The target was a phospholipid/glycerol acyltransferase domain-containing protein from Bacteroidota.

Target sequence: MIKDTPVKIIQWFFIGVEKFLLRHFASVKYLNEPTASEDKGTLVLMNHVSFLDGAIMHNFCRQVLKKRFKVMILEEQLKVFALLKYVGGFSVNRKSRNVIESLEYAAKLLDDPKNAVVIFPQGELYSMHLNRIHFENGLIHVLNKTKKPVQVIFAVFLIDYLDSLKPKARIYLQEYMGENTQSAMQDSYNIFYNDCKKQNRNFHKPPAWVTE

Starting minibinder sequence: SGDDEEDDRRIARIRYLLVRTFGALMEFVRIAEEYRRRGGKDPELRRQYLAAKQDFEDKGAVADAEVAAAQ

Co-folded model of the target and the binder:
Amino acid sequence: MIKDTPVKIIQWFFIGVEKFLLRHFASVKYLNEPTASEDKGTLVLMNHVSFLDGAIMHNFCRQVLKKRFKVMILEEQLKVFALLKYVGGFSVNRKSRNVIESLEYAAKLLDDPKNAVVIFPQGELYSMHLNRIHFENGLIHVLNKTKKPVQVIFAVFLIDYLDSLKPKARIYLQEYMGENTQSAMQDSYNIFYNDCKKQNRNFHKPPAWVTE
Amino acid sequence: SGDDEEDDRRIARIRYLLVRTFGALMEFVRIAEEYRRRGGKDPELRRQYLAAKQDFEDKGAVADAEVAAAQ
Repeated sequence: MIKDTPVKIIQWFFIGVEKFLLRHFASVKYLNEPTASEDKGTLVLMNHVSFLDGAIMHNFCRQVLKKRFKVMILEEQLKVFALLKYVGGFSVNRKSRNVIESLEYAAKLLDDPKNAVVIFPQGELYSMHLNRIHFENGLIHVLNKTKKPVQVIFAVFLIDYLDSLKPKARIYLQEYMGENTQSAMQDSYNIFYNDCKKQNRNFHKPPAWVTE
Repeated sequence: SGDDEEDDRRIARIRYLLVRTFGALMEFVRIAEEYRRRGGKDPELRRQYLAAKQDFEDKGAVADAEVAAAQ
């Protein structure tokens, strides 16, 4: 696997790239921002809907959580985007018997309270309009391998244009306080995901009959 | 100091390599979108897509090597 090797000059460059890419949006709003734990590593789980998700999460970890950004990336993608290892990218190979090594590395990162580890539990890019988010098998093994308690944050990325020429990005956030099992986390994420879709279709305050 | 001046040259070279790599990325993205828009079946666009991907990877590898040498 490819491990992250942070380098400050690359991180500064990618902050510039992030700002450039996020100008694509009319707004980027983080809603219901959690208080970052100062004594726990933070695991962030977000639906994966675009190539901009990394920039959104890098900005979130840096400015809202004020933690070091770490992100699990498919190894074939990290080989193509090799510089991402200098800004917190580390690899997973789903076709490898070594997937456990990547999950254990993520758990090691989460044992450091200064780290925020971002995982896209779907493993692939999908529509933001799904009925249900399906977690890749084995995601829970990250939490089973940590030596210290972990703060878990759910994130849901949704967009609308409405009266704007540029899309309005809304990232809905909720701290997860439930049972650390794959089924409980996936079910709770989906309850939150569907609630976020309801909030997103209502944030411009339409008449109730429109959204029923 | 000479050490400071050498560090400035190395930083400037790394910055140049990063800008060049980002330019190659934007070109790769542009061609990838066009290839996908055409259904991923156009042989000429497939060739351009693979060349743009390789160019991005090559430029990224040069930047990666320079960063690694500075460690």

All structures and outcomes below were computed rather than measured, and real binding may differ.

## Trial 1: L25E

Following L25E, predicted affinity fell below that of the starting design. L25, on binder helix 1, had rested against target loop residue F81, and the variant could not be placed confidently. In this background, a charged side chain was probably a poor substitute for leucine beside an aromatic ring.

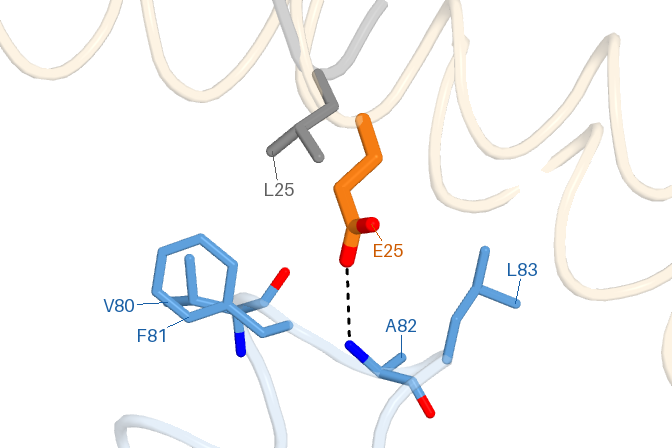
Binder L25E with target V80, F81, A82 and L83, showing the old side chain in gray, the new in orange and target residues in blue. In every panel, a dashed line is a polar contact in that particular model; only those that persist from model to model count as bonds in the text.

## Trial 2: L18F

Judged against the starting design, the L18F variant's predicted hold was looser. L18, on binder helix 1, had packed against target I10 and F13. Phenylalanine is also hydrophobic but yielded no reliable pose, suggesting that its ring was too bulky.

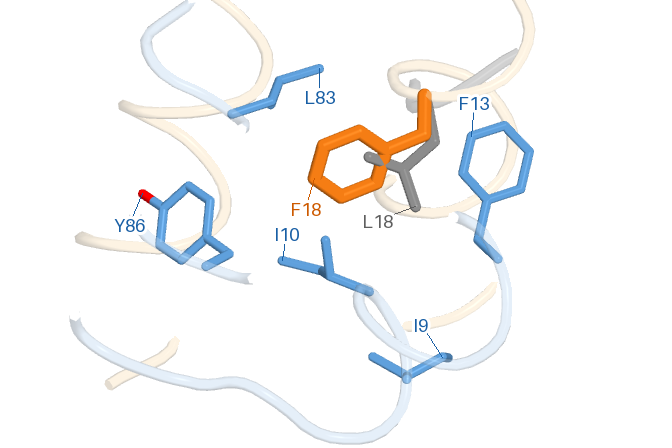
Binder L18F with target I9, I10, F13, L83 and Y86.

## Trial 3: E57L

With E57L introduced, binding was expected to stay about the same. Glutamate and leucine both touched target V80 from binder helix 2, so removing the charge apparently added little. The starting design was retained.

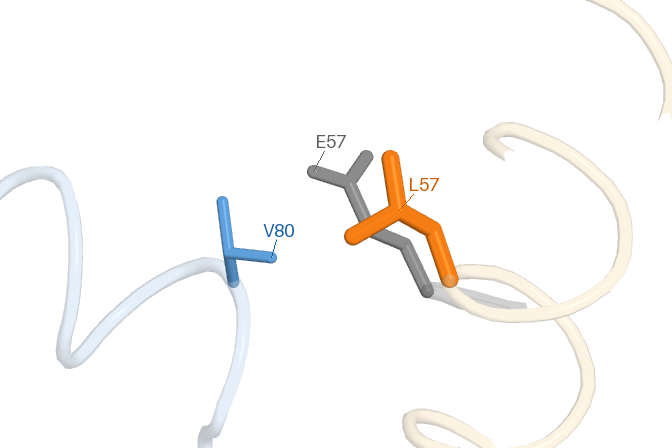
Binder E57L with target V80.

## Trial 4: F22R+F56R+G60R+V67Y

The prediction for F22R+F56R+G60R+V67Y was greatly reduced binding. On binder helix 1, F22 had contacted target F13, V17 and F20. On helix 2, F56 had met target V80 and F81, G60 had grazed target L83, and V67 had met target V7, I10 and Y86. No dependable complex emerged. Crowding arginines onto this nonpolar surface was a plausible cause, though no single mutation could be blamed.

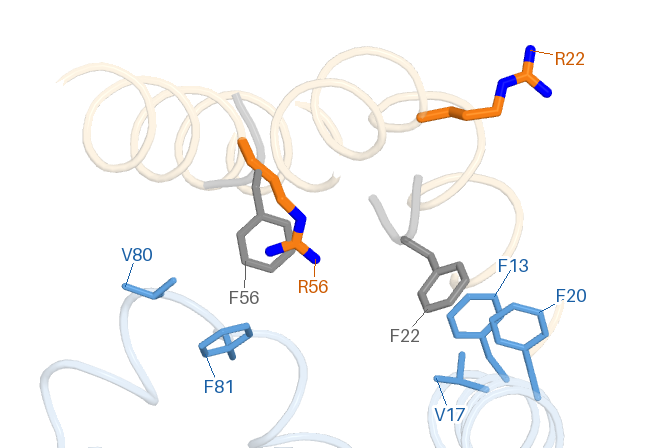
Binder F22R and F56R, laid onto the earlier design's pose, with target F13, V17, F20, V80 and F81.

## Trial 5: L18T

Following L18T, predicted affinity rose greatly, and the variant became the best design so far. Threonine kept leucine's contacts with target I10 and F13, but the binder shifted. Its R15, V19 and T21 now reached target I9, F13 and L83, respectively, while its I14, F22 and V67 lost target I9, F20 and V7. The smaller, branched side chain may have let helix 1 settle more favorably.

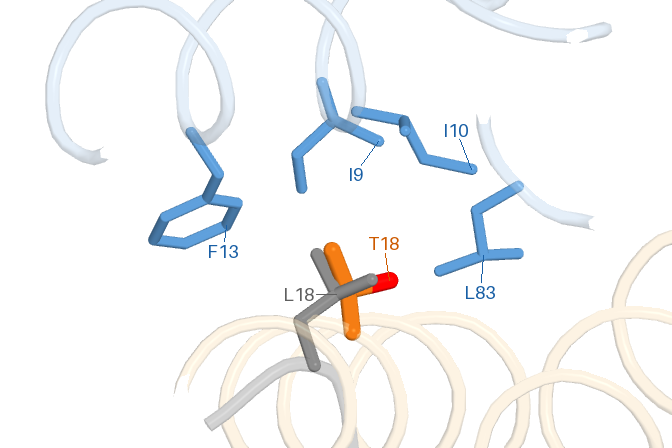
Binder L18T with target I9, I10, F13 and L83.

## Trial 6: F56L

Against the best design so far, the F56L variant's modelled hold was firmer, and the mutation was kept. Leucine preserved helix 2's packing against target V80 and F81. Binder T18 gained target L83, and binder F28 gained target F51 and F81. A smaller hydrophobic residue perhaps allowed these other side chains to approach.

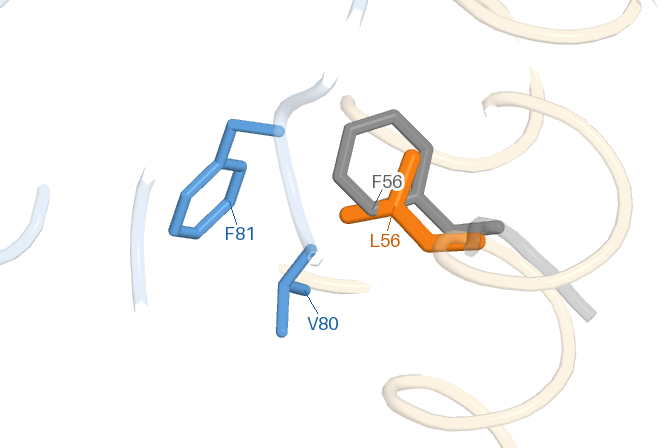
Binder F56L with target V80 and F81.

## Trial 7: R15L

When R15L was introduced, predicted binding stayed about level, and the mutation was set aside. On helix 1, leucine kept arginine's contacts with target I9 and F13 and added W12. The pose moved, bringing binder I11 and I14 onto the target but costing binder F22 and M26 some packing. These gains and losses may have cancelled.

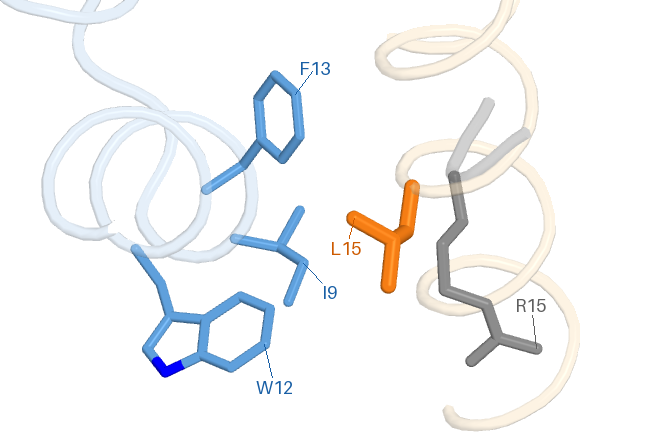
Binder R15L with target I9, W12 and F13.

## Trial 8: M26A+E57L+D64N+V67L

For M26A+E57L+D64N+V67L, the prediction was much weaker binding. Binder M26, on helix 1, had covered target V17, F20 and L21. On helix 2, E57 had touched target V80, D64 had formed a salt bridge to target K85 and a hydrogen bond to Y86, and V67 had met target I10 and Y86. The variant's placement was uncertain. Shortening methionine may have removed useful packing, but the individual effects could not be separated.

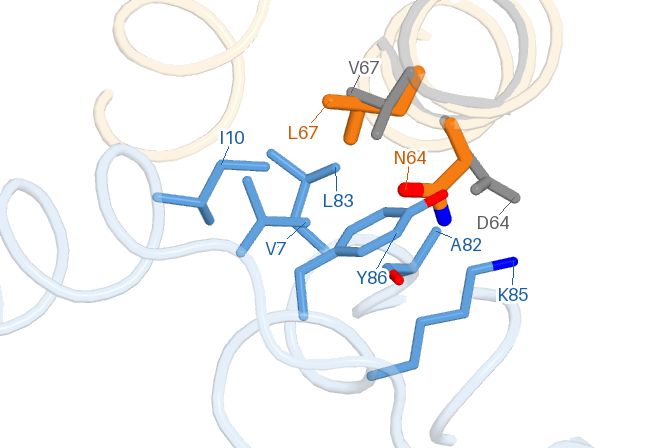
Binder D64N and V67L, laid onto the earlier design's pose, with target V7, I10, A82, L83, K85 and Y86.

## Trial 9: V19Q

After V19Q, predicted affinity fell far below that of the best design so far. V19, on binder helix 1, had lain against target F13, and glutamine left no trustworthy pose. A longer, polar side chain probably suited that ring poorly.

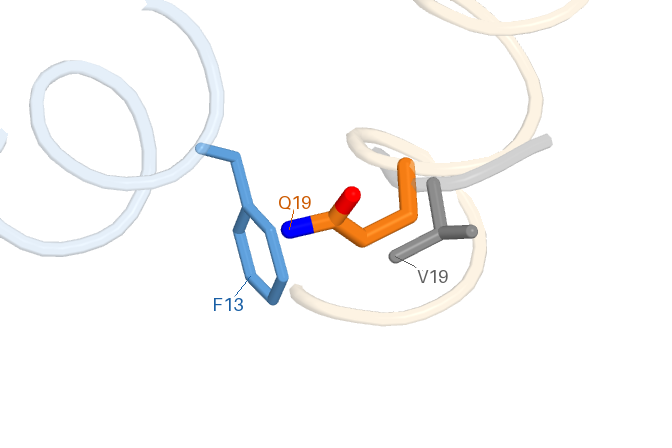
Binder V19Q, laid onto the earlier design's pose, with target F13.

## Trial 10: V29R

The V29R variant's computed hold was much looser. Valine on binder helix 1 had contacted target L21, F51 and L52, whereas arginine retained only F51. Binder R15 and F22 also lost packing, suggesting that a long, charged residue at this hydrophobic patch disturbed the wider interface.

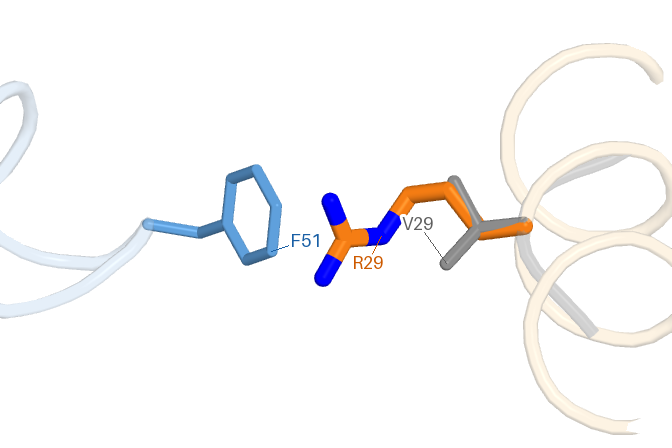
Binder V29R with target F51, the old binder laid onto the new pose.

## Trial 11: T18M

With T18M introduced, binding was expected to weaken sharply. Binder T18 had fitted against target I10, F13 and L83, and methionine gave no convincing pose. Together with the leucine and phenylalanine results, this suggested that compactness mattered more here than hydrophobicity.

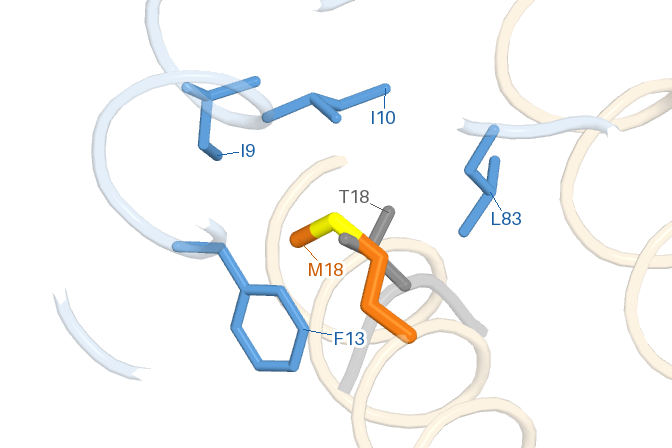
Binder T18M with target I9, I10, F13 and L83.

## Trial 12: D8A+I11Q+L25E+E57L

The prediction for D8A+I11Q+L25E+E57L was enhanced binding, and all four mutations were carried forward. On binder helix 1, position 8 had no steady contact before or after, Q11 brushed target I9 where isoleucine had lacked a stable partner, and E25 still met target F81. On helix 2, L57 still met target V80. Binder I14 gained target I9 and I10, and binder F28 gained target V80, while binder R15, T18 and F22 lost some packing.

No mutation could be credited individually. In the starting design, L25E had been unfavorable and E57L neutral, so their effects may have depended on the surrounding sequence.

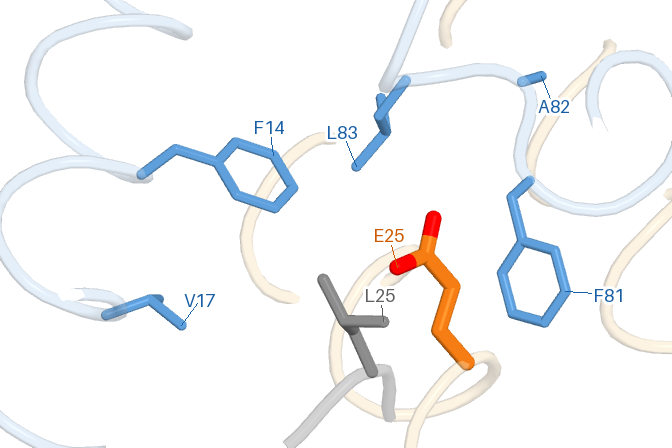
Binder L25E with target F14, V17, F81, A82 and L83.

## Trial 13: L56Q

Following L56Q, predicted affinity decreased relative to the new best design. Glutamine on helix 2 still touched target V80 and hydrogen-bonded to its backbone, but lost target F81, while binder L57 lost V80. New contacts from binder T18 and E25 apparently could not make up for this nonpolar packing.

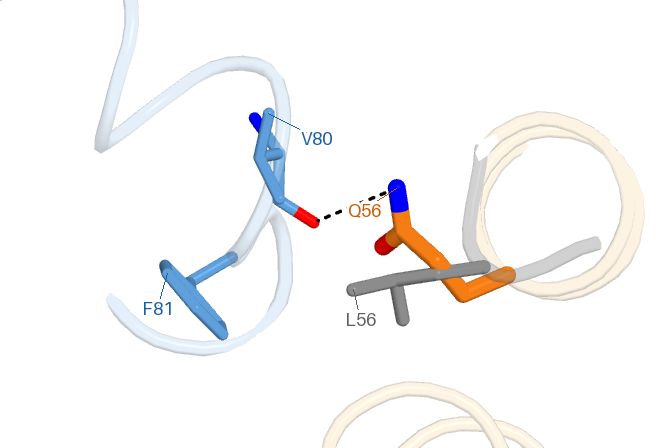
Binder L56Q with target V80 and F81.

## Trial 14: I14M

The I14M variant's predicted hold was neither firmer nor looser, so isoleucine stayed. Both residues packed against target I9 and I10 from helix 1, suggesting tolerance for different hydrophobic shapes.

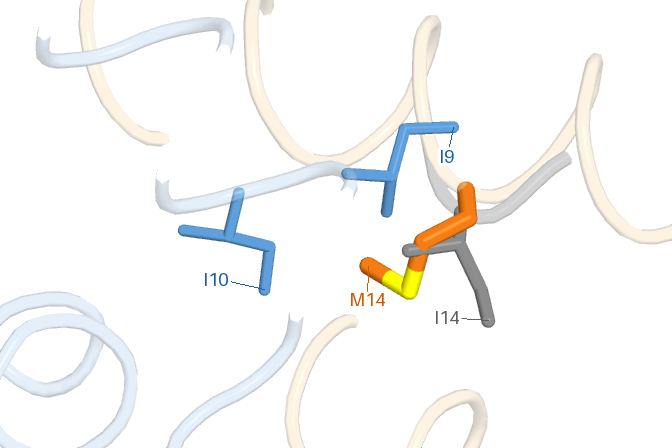
Binder I14M with target I9 and I10.

## Trial 15: D64T

With D64T introduced, binding was expected to remain similar, and aspartate was retained. Threonine on helix 2 exchanged the salt bridge to target K85 and hydrogen bond to target Y86 for packing against Y86. Those polar interactions therefore seemed replaceable.

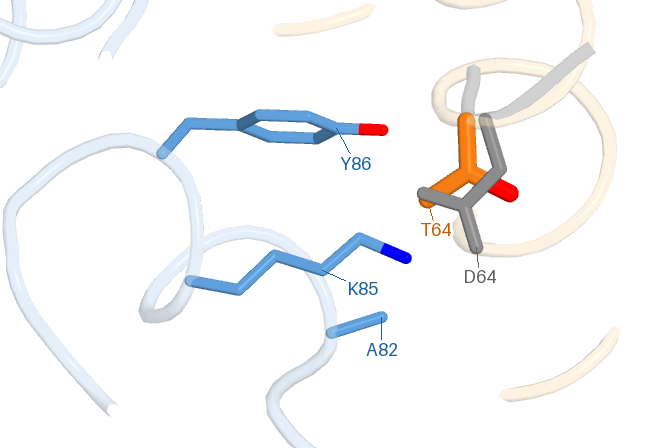
Binder D64T with target A82, K85 and Y86.

## Trial 16: E25Q

For E25Q, the prediction was essentially unchanged binding, and the mutation was not kept. Both side chains lay against target F81 from helix 1, so the negative charge appeared unnecessary.

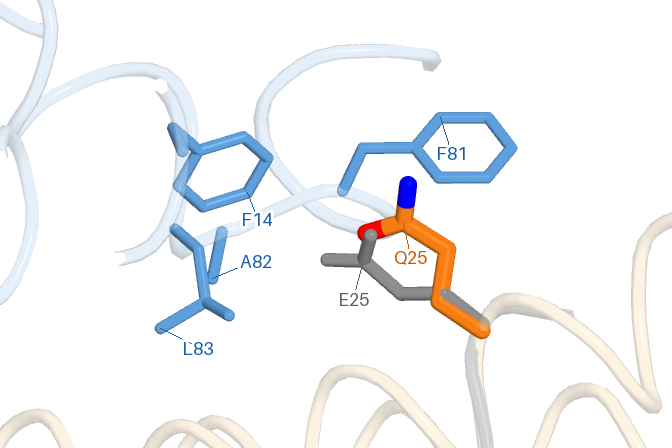
Binder E25Q with target F14, F81, A82 and L83.

## The final design

The best design overall came from trial 12 and carried D8A+I11Q+L18T+L25E+F56L+E57L. Its interface was modelled confidently, and its predicted binding far exceeded that of the start.

Final sequence: SGDDEEDARRQARIRYLTVRTFGAEMEFVRIAEEYRRRGGKDPELRRQYLAAKQDLLDKGAVADAEVAAAQ

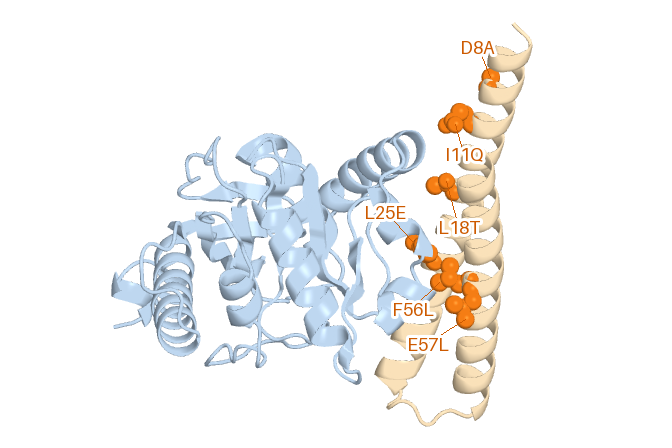
The final complex, with the target pale blue, the binder pale orange and side chains differing from the start as orange spheres.

The predictions favored a largely nonpolar binder face with carefully sized side chains. Binder I14, R15, T18, V19 and F22 covered the target helix bearing I9, I10, F13, F14 and V17. Here compact threonine was preferred at 18 and valine over glutamine at 19, while 14 accepted methionine and 15 leucine.

Binder T21, E25, F28, V29, L56 and L57 covered target V80, F81 and L83. Leucine outperformed phenylalanine and glutamine at 56, valine outperformed arginine at 29, and tolerance for a polar residue at 25 appeared to depend on context. Binder D64 and V67 completed the interface around target K85 and Y86, with threonine serving about equally at 64.

The predictions argued against larger residues at binder position 18, glutamine at 19 or 56, and arginine at 29 or clustered across the hydrophobic face.